# Substitutions in a minibinder against a Chamaesiphon ester cyclase

A phenylalanine on a strand of the target, an ester cyclase from Chamaesiphon, presented its aromatic ring to a 73-residue minibinder. Every structure and binding effect described here was predicted by computation, not measured.

Target sequence: MLTNKENVLKLYAAFDRGEFELVRSMMSTDFIAHLVGMPAPLDREAFIQFGSEFRTAFPDGYHQFDEVIVEDNRVVTIGKFRGTHLGKFQGLPATGKSVEIEVTHIDKLIDDRIVYHWGQGNQAGMMQQLGIVFVPGLSLIAAAIRHQIRG

Starting binder: EGMLPRYIKDKLRKYLVDEGTPILFRVNEIVFDVLPDSRTGEFTVFIYQDGEERIVITKDIEEALDAVTNVVL

Predicted starting complex, target first:
Amino acid sequence: MLTNKENVLKLYAAFDRGEFELVRSMMSTDFIAHLVGMPAPLDREAFIQFGSEFRTAFPDGYHQFDEVIVEDNRVVTIGKFRGTHLGKFQGLPATGKSVEIEVTHIDKLIDDRIVYHWGQGNQAGMMQQLGIVFVPGLSLIAAAIRHQIRG
Amino acid sequence: EGMLPRYIKDKLRKYLVDEGTPILFRVNEIVFDVLPDSRTGEFTVFIYQDGEERIVITKDIEEALDAVTNVVL
């Protein structure tokens, strides 16, 4: 019989191996996920689909947790996700860039199944590591220079 | 609409509409130089790709944002 900690770590290991039928079997049919940065929660099938797309984008991706905290039926994992952007991600073609993203998750279990997931990752850092950079205000300077040169 | 197009559009909308600030923005080898114009209400999207410059001018913020995401994604 696995502890709550062991069940959650097994989940992330299964995810990292792309074993999504095993991942699904560890989740309640009433499962809800809240991913910070998304406007609405995901049910079990939507969460699996998101994970599958993420796995396609980062096929060598894996989690490495620095700290795991257990309180009653909640497990908090704190660490990093690492991978190489080798597949299409939400329309973005593979960049070949490596990512190392700080992540934090809270997973709640009932009867050895995960019923709730809260997840946060460094989204801005991931975008920067993928070469997606916003420079506000610089356009005004570039536009002034361009206008001056073009007359 | 997925997480990435939403992230890009939310960032651009914040600067172009909420702050009225032009923004330079890059994805892969494509550079975008996006300018609001409070006098005309127009948004100008300069797209630099493969040594070429393309321009989209529109008063519709959603059309300007789509011009970016349709090229990137």

That residue, Phe134, contacted the binder's first helix and first strand. The binder's strand paired with the target backbone at Val133 and Val135, while the start of its helix met the target loop around Gln90. Each mutant was made from the best design so far, and all substitutions were in the binder.

## Mutant 1: L73Q

The binder's last residue, Leu73, rested against target Gly91 and Leu92. With L73Q, the binder was predicted to bind less avidly than the starting design. No reliable pose emerged. In this background, the leucine may have helped steady the binder against the target loop.

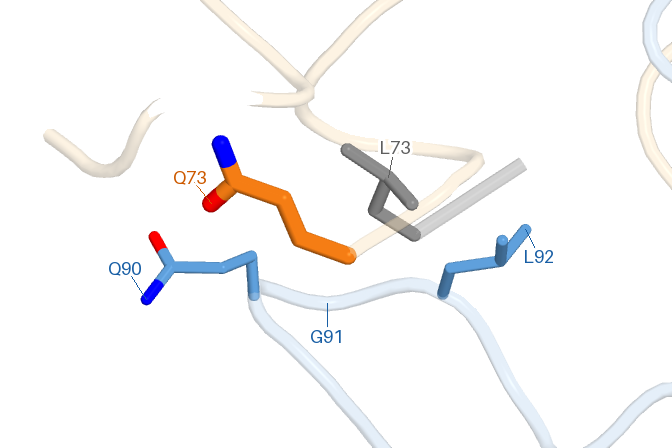
L73Q is shown with the old side chain gray, the new one orange, and target Gln90, Gly91 and Leu92 blue. Dashes in these pictures mark polar contacts in a single prediction; the description keeps to bonds found in a majority of the models.

## Mutant 2: I8F

I8F replaced a first-helix isoleucine that touched target Phe134. Predicted binding worsened. The binder could not be placed with confidence, perhaps because a rigid ring needed more room than the helix face offered.

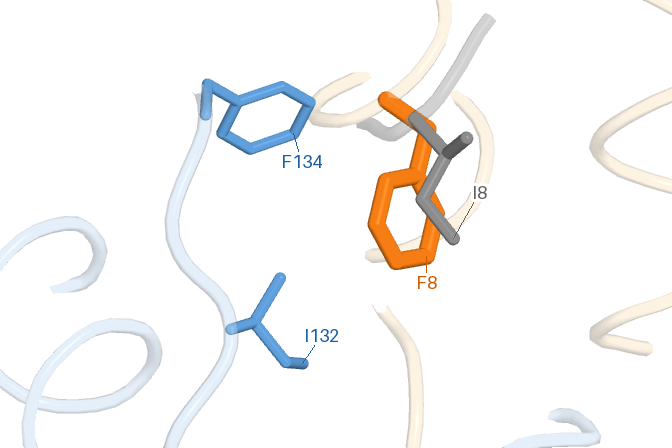
I8F is shown beside target Ile132 and Phe134.

## Mutant 3: E53D

E53D shortened a fourth-strand glutamate that had no lasting contact with the target. The change was computed to be roughly affinity-neutral and was not kept. Aspartate retained the charge and likewise stayed out of the interface, which probably explained the indifference.

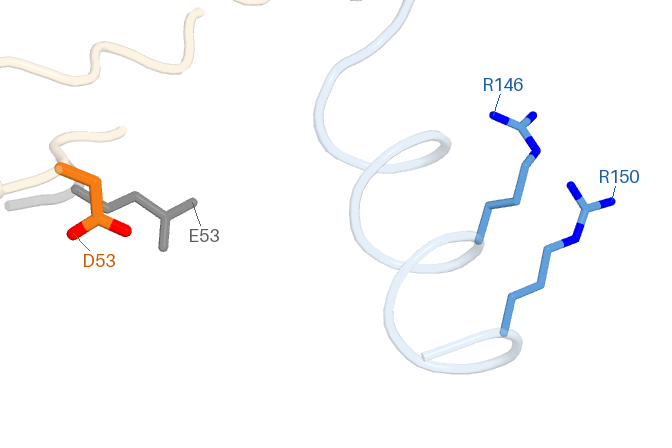
E53D is shown with target Arg146 and Arg150.

## Mutant 4: L12R and E53A

Binder Leu12, in the first helix, grazed target Phe134, while binder Glu53 had no steady partner on the target. With L12R and E53A, the binder was expected to bind far less tightly. Its placement became uncertain. A charge beside the hydrophobic contact seemed the likelier cause, although neither substitution was tested alone.

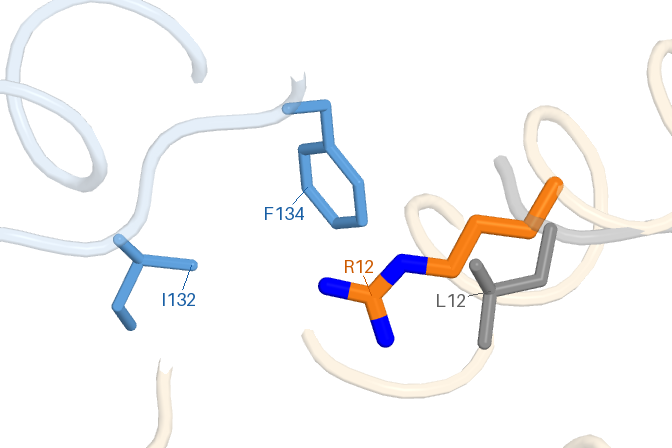
L12R is shown near target Ile132 and Phe134, with the mutant laid onto the earlier pose.

## Mutant 5: F25Y and D33Q

On the binder's first strand, Phe25 leaned on target Phe134, and on its second, Asp33 hydrogen-bonded to target Ser139. According to the model, F25Y with D33Q greatly decreased binding. No dependable pose remained. Burying the tyrosine hydroxyl may have been costly, but its effect could not be separated from the glutamine's.

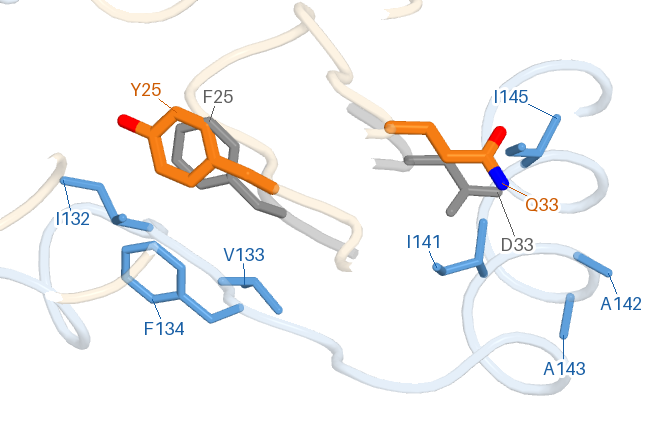
F25Y and D33Q are shown with target Ile132, Phe134, Ile141 and Ile145.

## Mutant 6: F25L

F25L exchanged the same ring against target Phe134 for a smaller aliphatic side chain. The modelled interface bound better, making this the best design so far. Binder Leu25 still touched Phe134, and binder Asn28 gained a backbone hydrogen bond with target Gly131. Less bulk may have let the strands pair over a longer stretch.

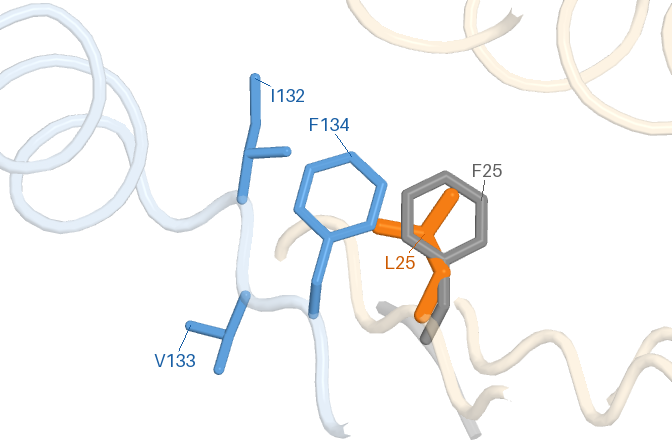
F25L is shown beside target Ile132, Val133 and Phe134.

## Mutant 7: I23L and L25F

I23L altered a first-strand residue lying against target Phe134 and Pro136, while L25F restored the ring beside Phe134. This binder was predicted to bind less avidly than the best design so far. Binder Leu23 additionally reached target Val135, but binder Leu12 lost contact with Phe134. The reversion could have accounted for the decline, leaving the effect of I23L unclear.

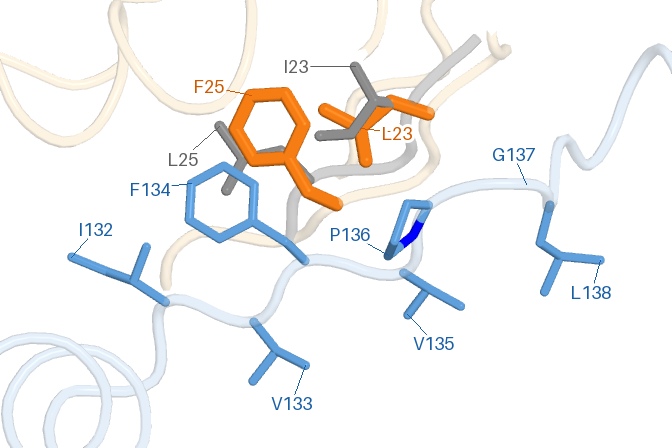
I23L and L25F are shown along target Ile132 through Leu138.

## Mutant 8: M3E

Binder Met3, early in the first helix, touched target Met38 and Phe50 and hydrogen-bonded through its backbone to target Gln90. After M3E, computed binding worsened sharply. The glutamate made backbone bonds with target Gly91 and Leu92, but binder Leu4 lost its hold on target Gln90, Leu92 and Met127. The charge probably favored a rearrangement that sacrificed hydrophobic packing.

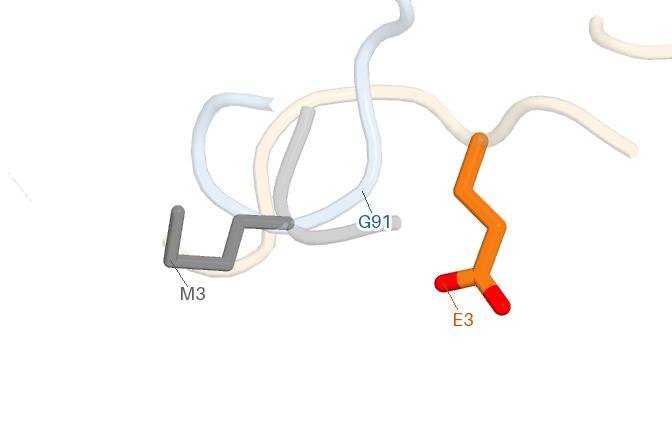
M3E is shown near target Gly91, with the old binder laid onto the new pose.

## Mutant 9: Y7Q and V27W

The binder's helical Tyr7 lay against target Met127 and Phe134, and its first-strand Val27 against target Ile132. Together, Y7Q and V27W were predicted to be strongly affinity-reducing. The model gave no trustworthy pose. Lost aromatic packing, crowding by tryptophan, or both could have been responsible.

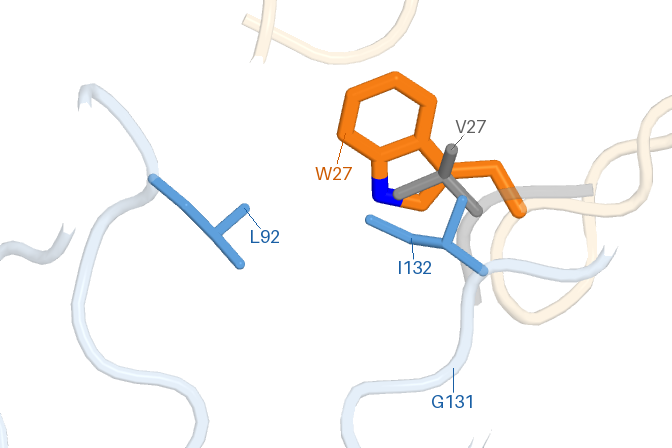
V27W is shown with target Leu92, Gly131 and Ile132.

## Mutant 10: P22L and L25W

Binder Pro22, in the loop before the first strand, shared a backbone hydrogen bond with target Gly137, and binder Leu25 touched target Phe134. With P22L and L25W, the binder was expected to bind much less tightly. It had no well-defined placement. Tryptophan may have been too large for position 25, and removing proline may also have loosened the loop.

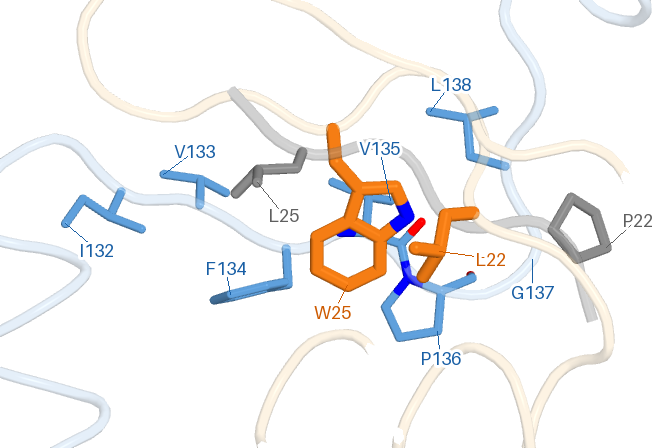
P22L and L25W are shown along target Ile132 through Leu138, with the mutant laid onto the earlier pose.

## Mutant 11: G2Q and K11L

Near the binder's N-terminus, Gly2 brushed target Gln90, while its helical Lys11 rested on target Phe134. According to the model, G2Q with K11L decreased binding. Both new residues packed against those same partners. Binder Leu24 gained packing with target Val135, and binder Pro22 lost packing with target Gly137. These small changes did not clearly explain the result.

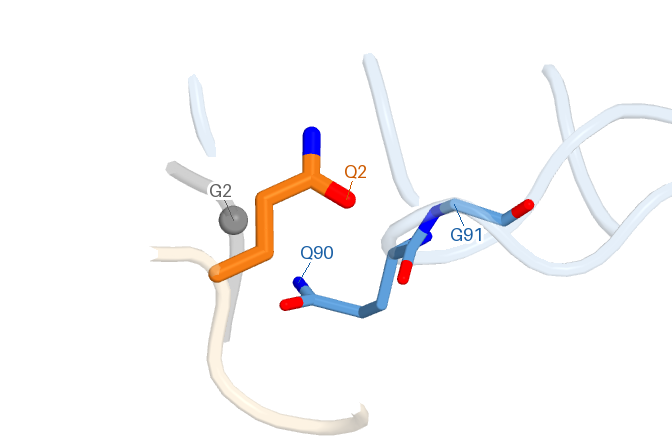
G2Q is shown beside target Gln90 and Gly91.

## Mutant 12: T21L and D33I

The binder's loop residue Thr21 had no persistent target contact, whereas its Asp33 hydrogen-bonded to target Ser139 and the backbone of Leu140 and Ile141. With T21L and D33I, the modelled interface bound better, and both were carried forward.

Binder Leu21 only skimmed target Gly137, as binder Ile33 did target Ile145. However, binder Pro22 and Leu24 now met target Ile141, with Leu24 also gaining target Val135 and leaving Leu138 and Leu140. Hydrophobic repacking may have outweighed the lost hydrogen bonds, though neither substitution could be credited alone.

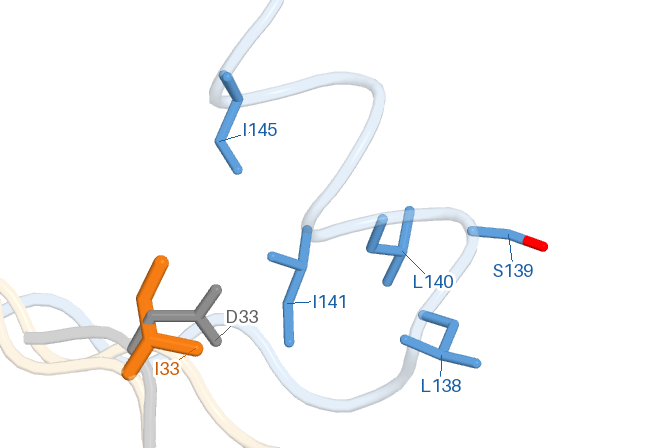
D33I is shown with target Ser139, Leu140, Ile141 and Ile145.

## Mutant 13: L4V and L73Q

The binder's helical Leu4 sat among target Phe89, Gln90, Leu92 and Met127, and its Leu73 touched target Gly91 and Leu92. With L4V and L73Q, the binder was predicted to bind far more avidly, and it became the best design so far.

Binder Val4 kept the same partners, and both it and binder Met3 bonded backbone to backbone with target Gln90. Binder Pro5 and Gln73 touched target Gly91. Since L73Q alone had hurt in an earlier background, the compact valine plausibly helped by seating the helix closer to the loop, but it was not tested separately.

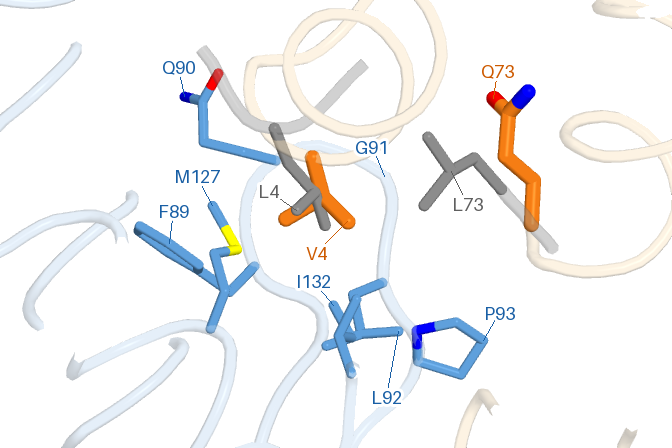
L4V and L73Q are shown with target Phe89 through Pro93, Met127 and Ile132.

## Mutant 14: P22D and I23V

Binder Pro22 contacted target Gly137, Leu138 and Ile141, and binder Ile23 covered target Phe134 through Pro136. After P22D and I23V, predicted binding worsened greatly. The pose shifted, and binder Met3 let go of target Gln90. Binder Asp22 hydrogen-bonded to the target backbone at Gly137 and Leu138, but binder Val23 scarcely reached its partners. Reduced nonpolar packing at either position was a plausible cause.

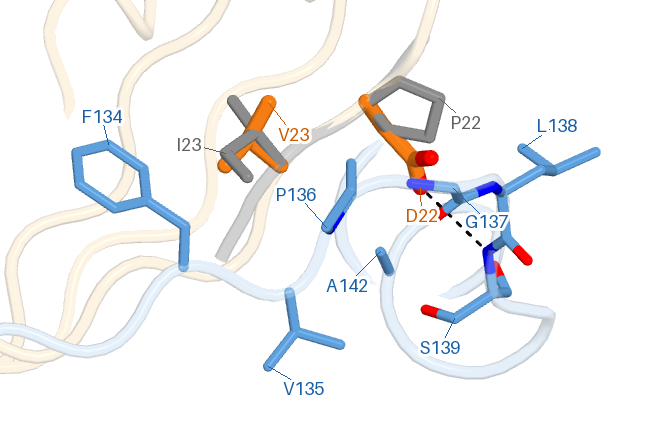
P22D and I23V are shown along target Phe134 through Ser139, with the old binder laid onto the new pose.

## Mutant 15: I23R

I23R placed a long, charged side chain where isoleucine had covered target Phe134, Val135 and Pro136. The change was computed to be strongly affinity-reducing. Arginine found no stable target contact, binder Tyr7 and Tyr15 left target Phe134 and Pro136 respectively, and binder Pro22 lost its bond to target Gly137. The isoleucine apparently supported the surrounding interface as well.

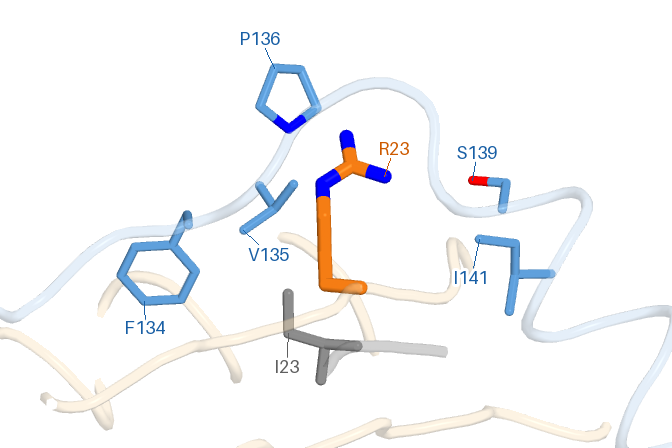
I23R is shown with target Phe134, Val135 and Pro136.

## Mutant 16: Y7K

Binder Tyr7 spanned target Gln123, Met127 and Phe134. With Y7K, the binder was expected to bind far less tightly. No convincing pose was found. Lysine, like the glutamine tried earlier, probably could not replace a broad ring bridging the target's helix and strand.

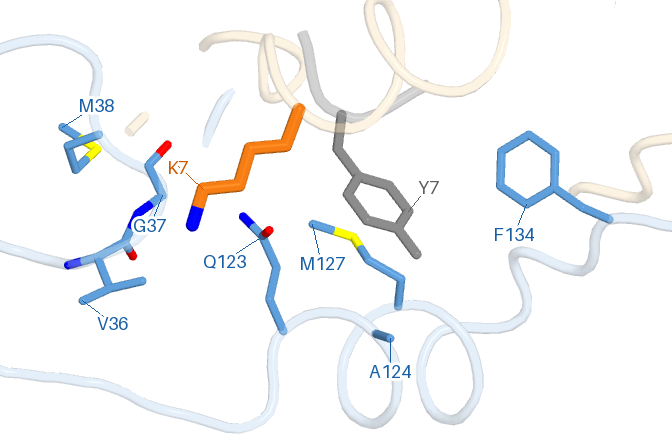
Y7K is shown near target Gln123, Met127 and Phe134, with the mutant laid onto the earlier pose.

## Mutant 17: V4N

Binder Val4 nestled among target Phe89, Gln90, Leu92 and Met127. According to the model, V4N decreased binding. In a shifted pose, asparagine hydrogen-bonded to the backbone of target Gly37 and touched target Met38, while binder Met3 lost target Gln90. The amide likely suited the valine's hydrophobic niche poorly.

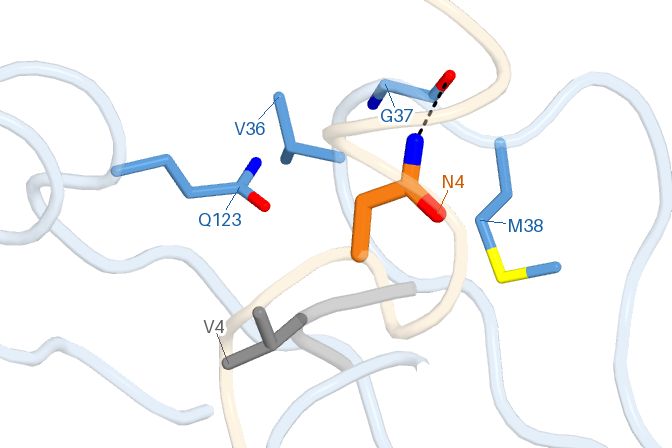
V4N is shown near target Gly37, Met38 and Gln123, with the old binder laid onto the new pose.

## Mutant 18: I33M

Binder Ile33 made only glancing contact with target Ile145. With I33M, the modelled interface bound much worse. Methionine packed against target Ile141 and Ala144, so the contacts did not explain the loss. Possibly the beta-branched isoleucine better supported the binder's second strand.

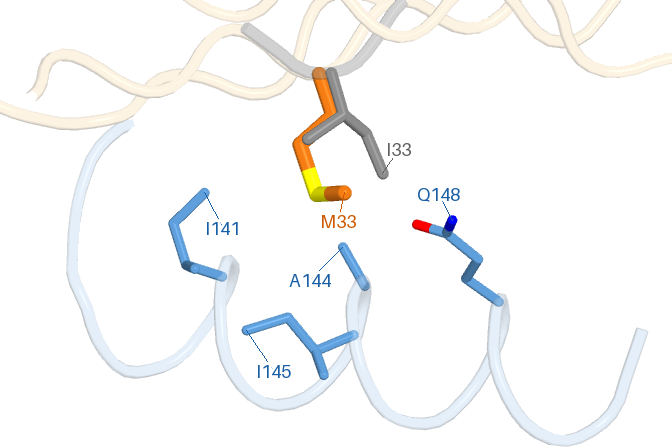
I33M is shown with target Ile141, Ala144, Ile145 and Gln148.

## Mutant 19: M3Q and V4M

Binder Met3 and Val4 both touched target Phe89 and Gln90, with Val4 also reaching target Leu92 and Met127. With M3Q and V4M, the binder was predicted to bind far less avidly than the best design so far. Binder Met4 added target Gly91 and Ile132, but neither new residue reached Phe89. Binder Arg6, Tyr7 and Ile8 lost target Pro39, Gln123 and Ile132, respectively. Polarity at position 3 or length at position 4 may have disturbed the helix's fit.

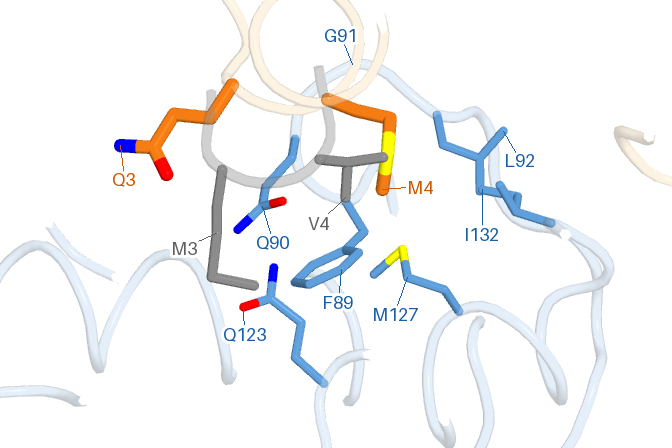
M3Q and V4M are shown with target Phe89 through Leu92, Met127 and Ile132.

## The final design and what the target wanted

Mutant 13 was the best overall, carrying L4V, T21L, F25L, D33I and L73Q. It was predicted to bind far better than the start, with a confidently modelled interface.

Final binder: EGMVPRYIKDKLRKYLVDEGLPILLRVNEIVFIVLPDSRTGEFTVFIYQDGEERIVITKDIEEALDAVTNVVQ

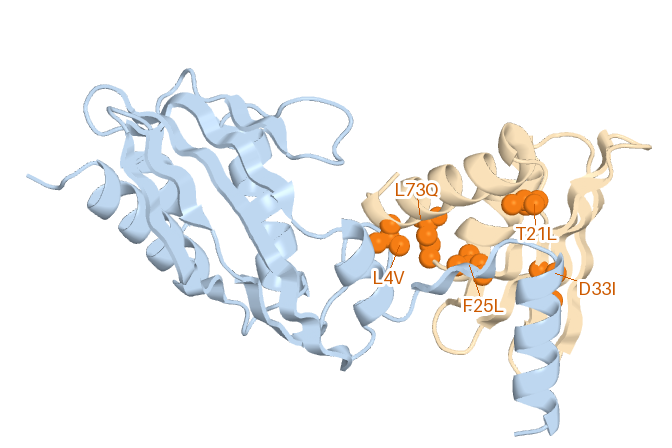
The final complex is shown with the target pale blue, the binder pale orange, and side chains that differ from the start as orange spheres.

The predictions favored backbone pairing of binder Pro22, Leu24, Arg26 and Asn28 with target Gly137, Val135, Val133 and Gly131, respectively. Around target Phe134 they favored closely fitted, largely nonpolar binder side chains: an aromatic ring at 7, isoleucine at 23, and leucine rather than a ring at 25, supported by Ile8, Lys11 and Leu12. At the target's Gln90 loop, the preferred binder combination was methionine at 3 and a compact valine at 4. Isoleucine at 33, introduced with leucine at 21, fared best near target Ile145.

The predictions disfavored charge at binder positions 3, 7 and 23, asparagine at 4, phenylalanine at 8 and methionine at 33. Charge at 12, replacement of Pro22, and tryptophan at 25 or 27 also fared poorly, though only in paired substitutions. Added contacts often accompanied weaker predicted binding, so preserving the fit of the helix and the paired strand appeared to matter more than reaching further target residues.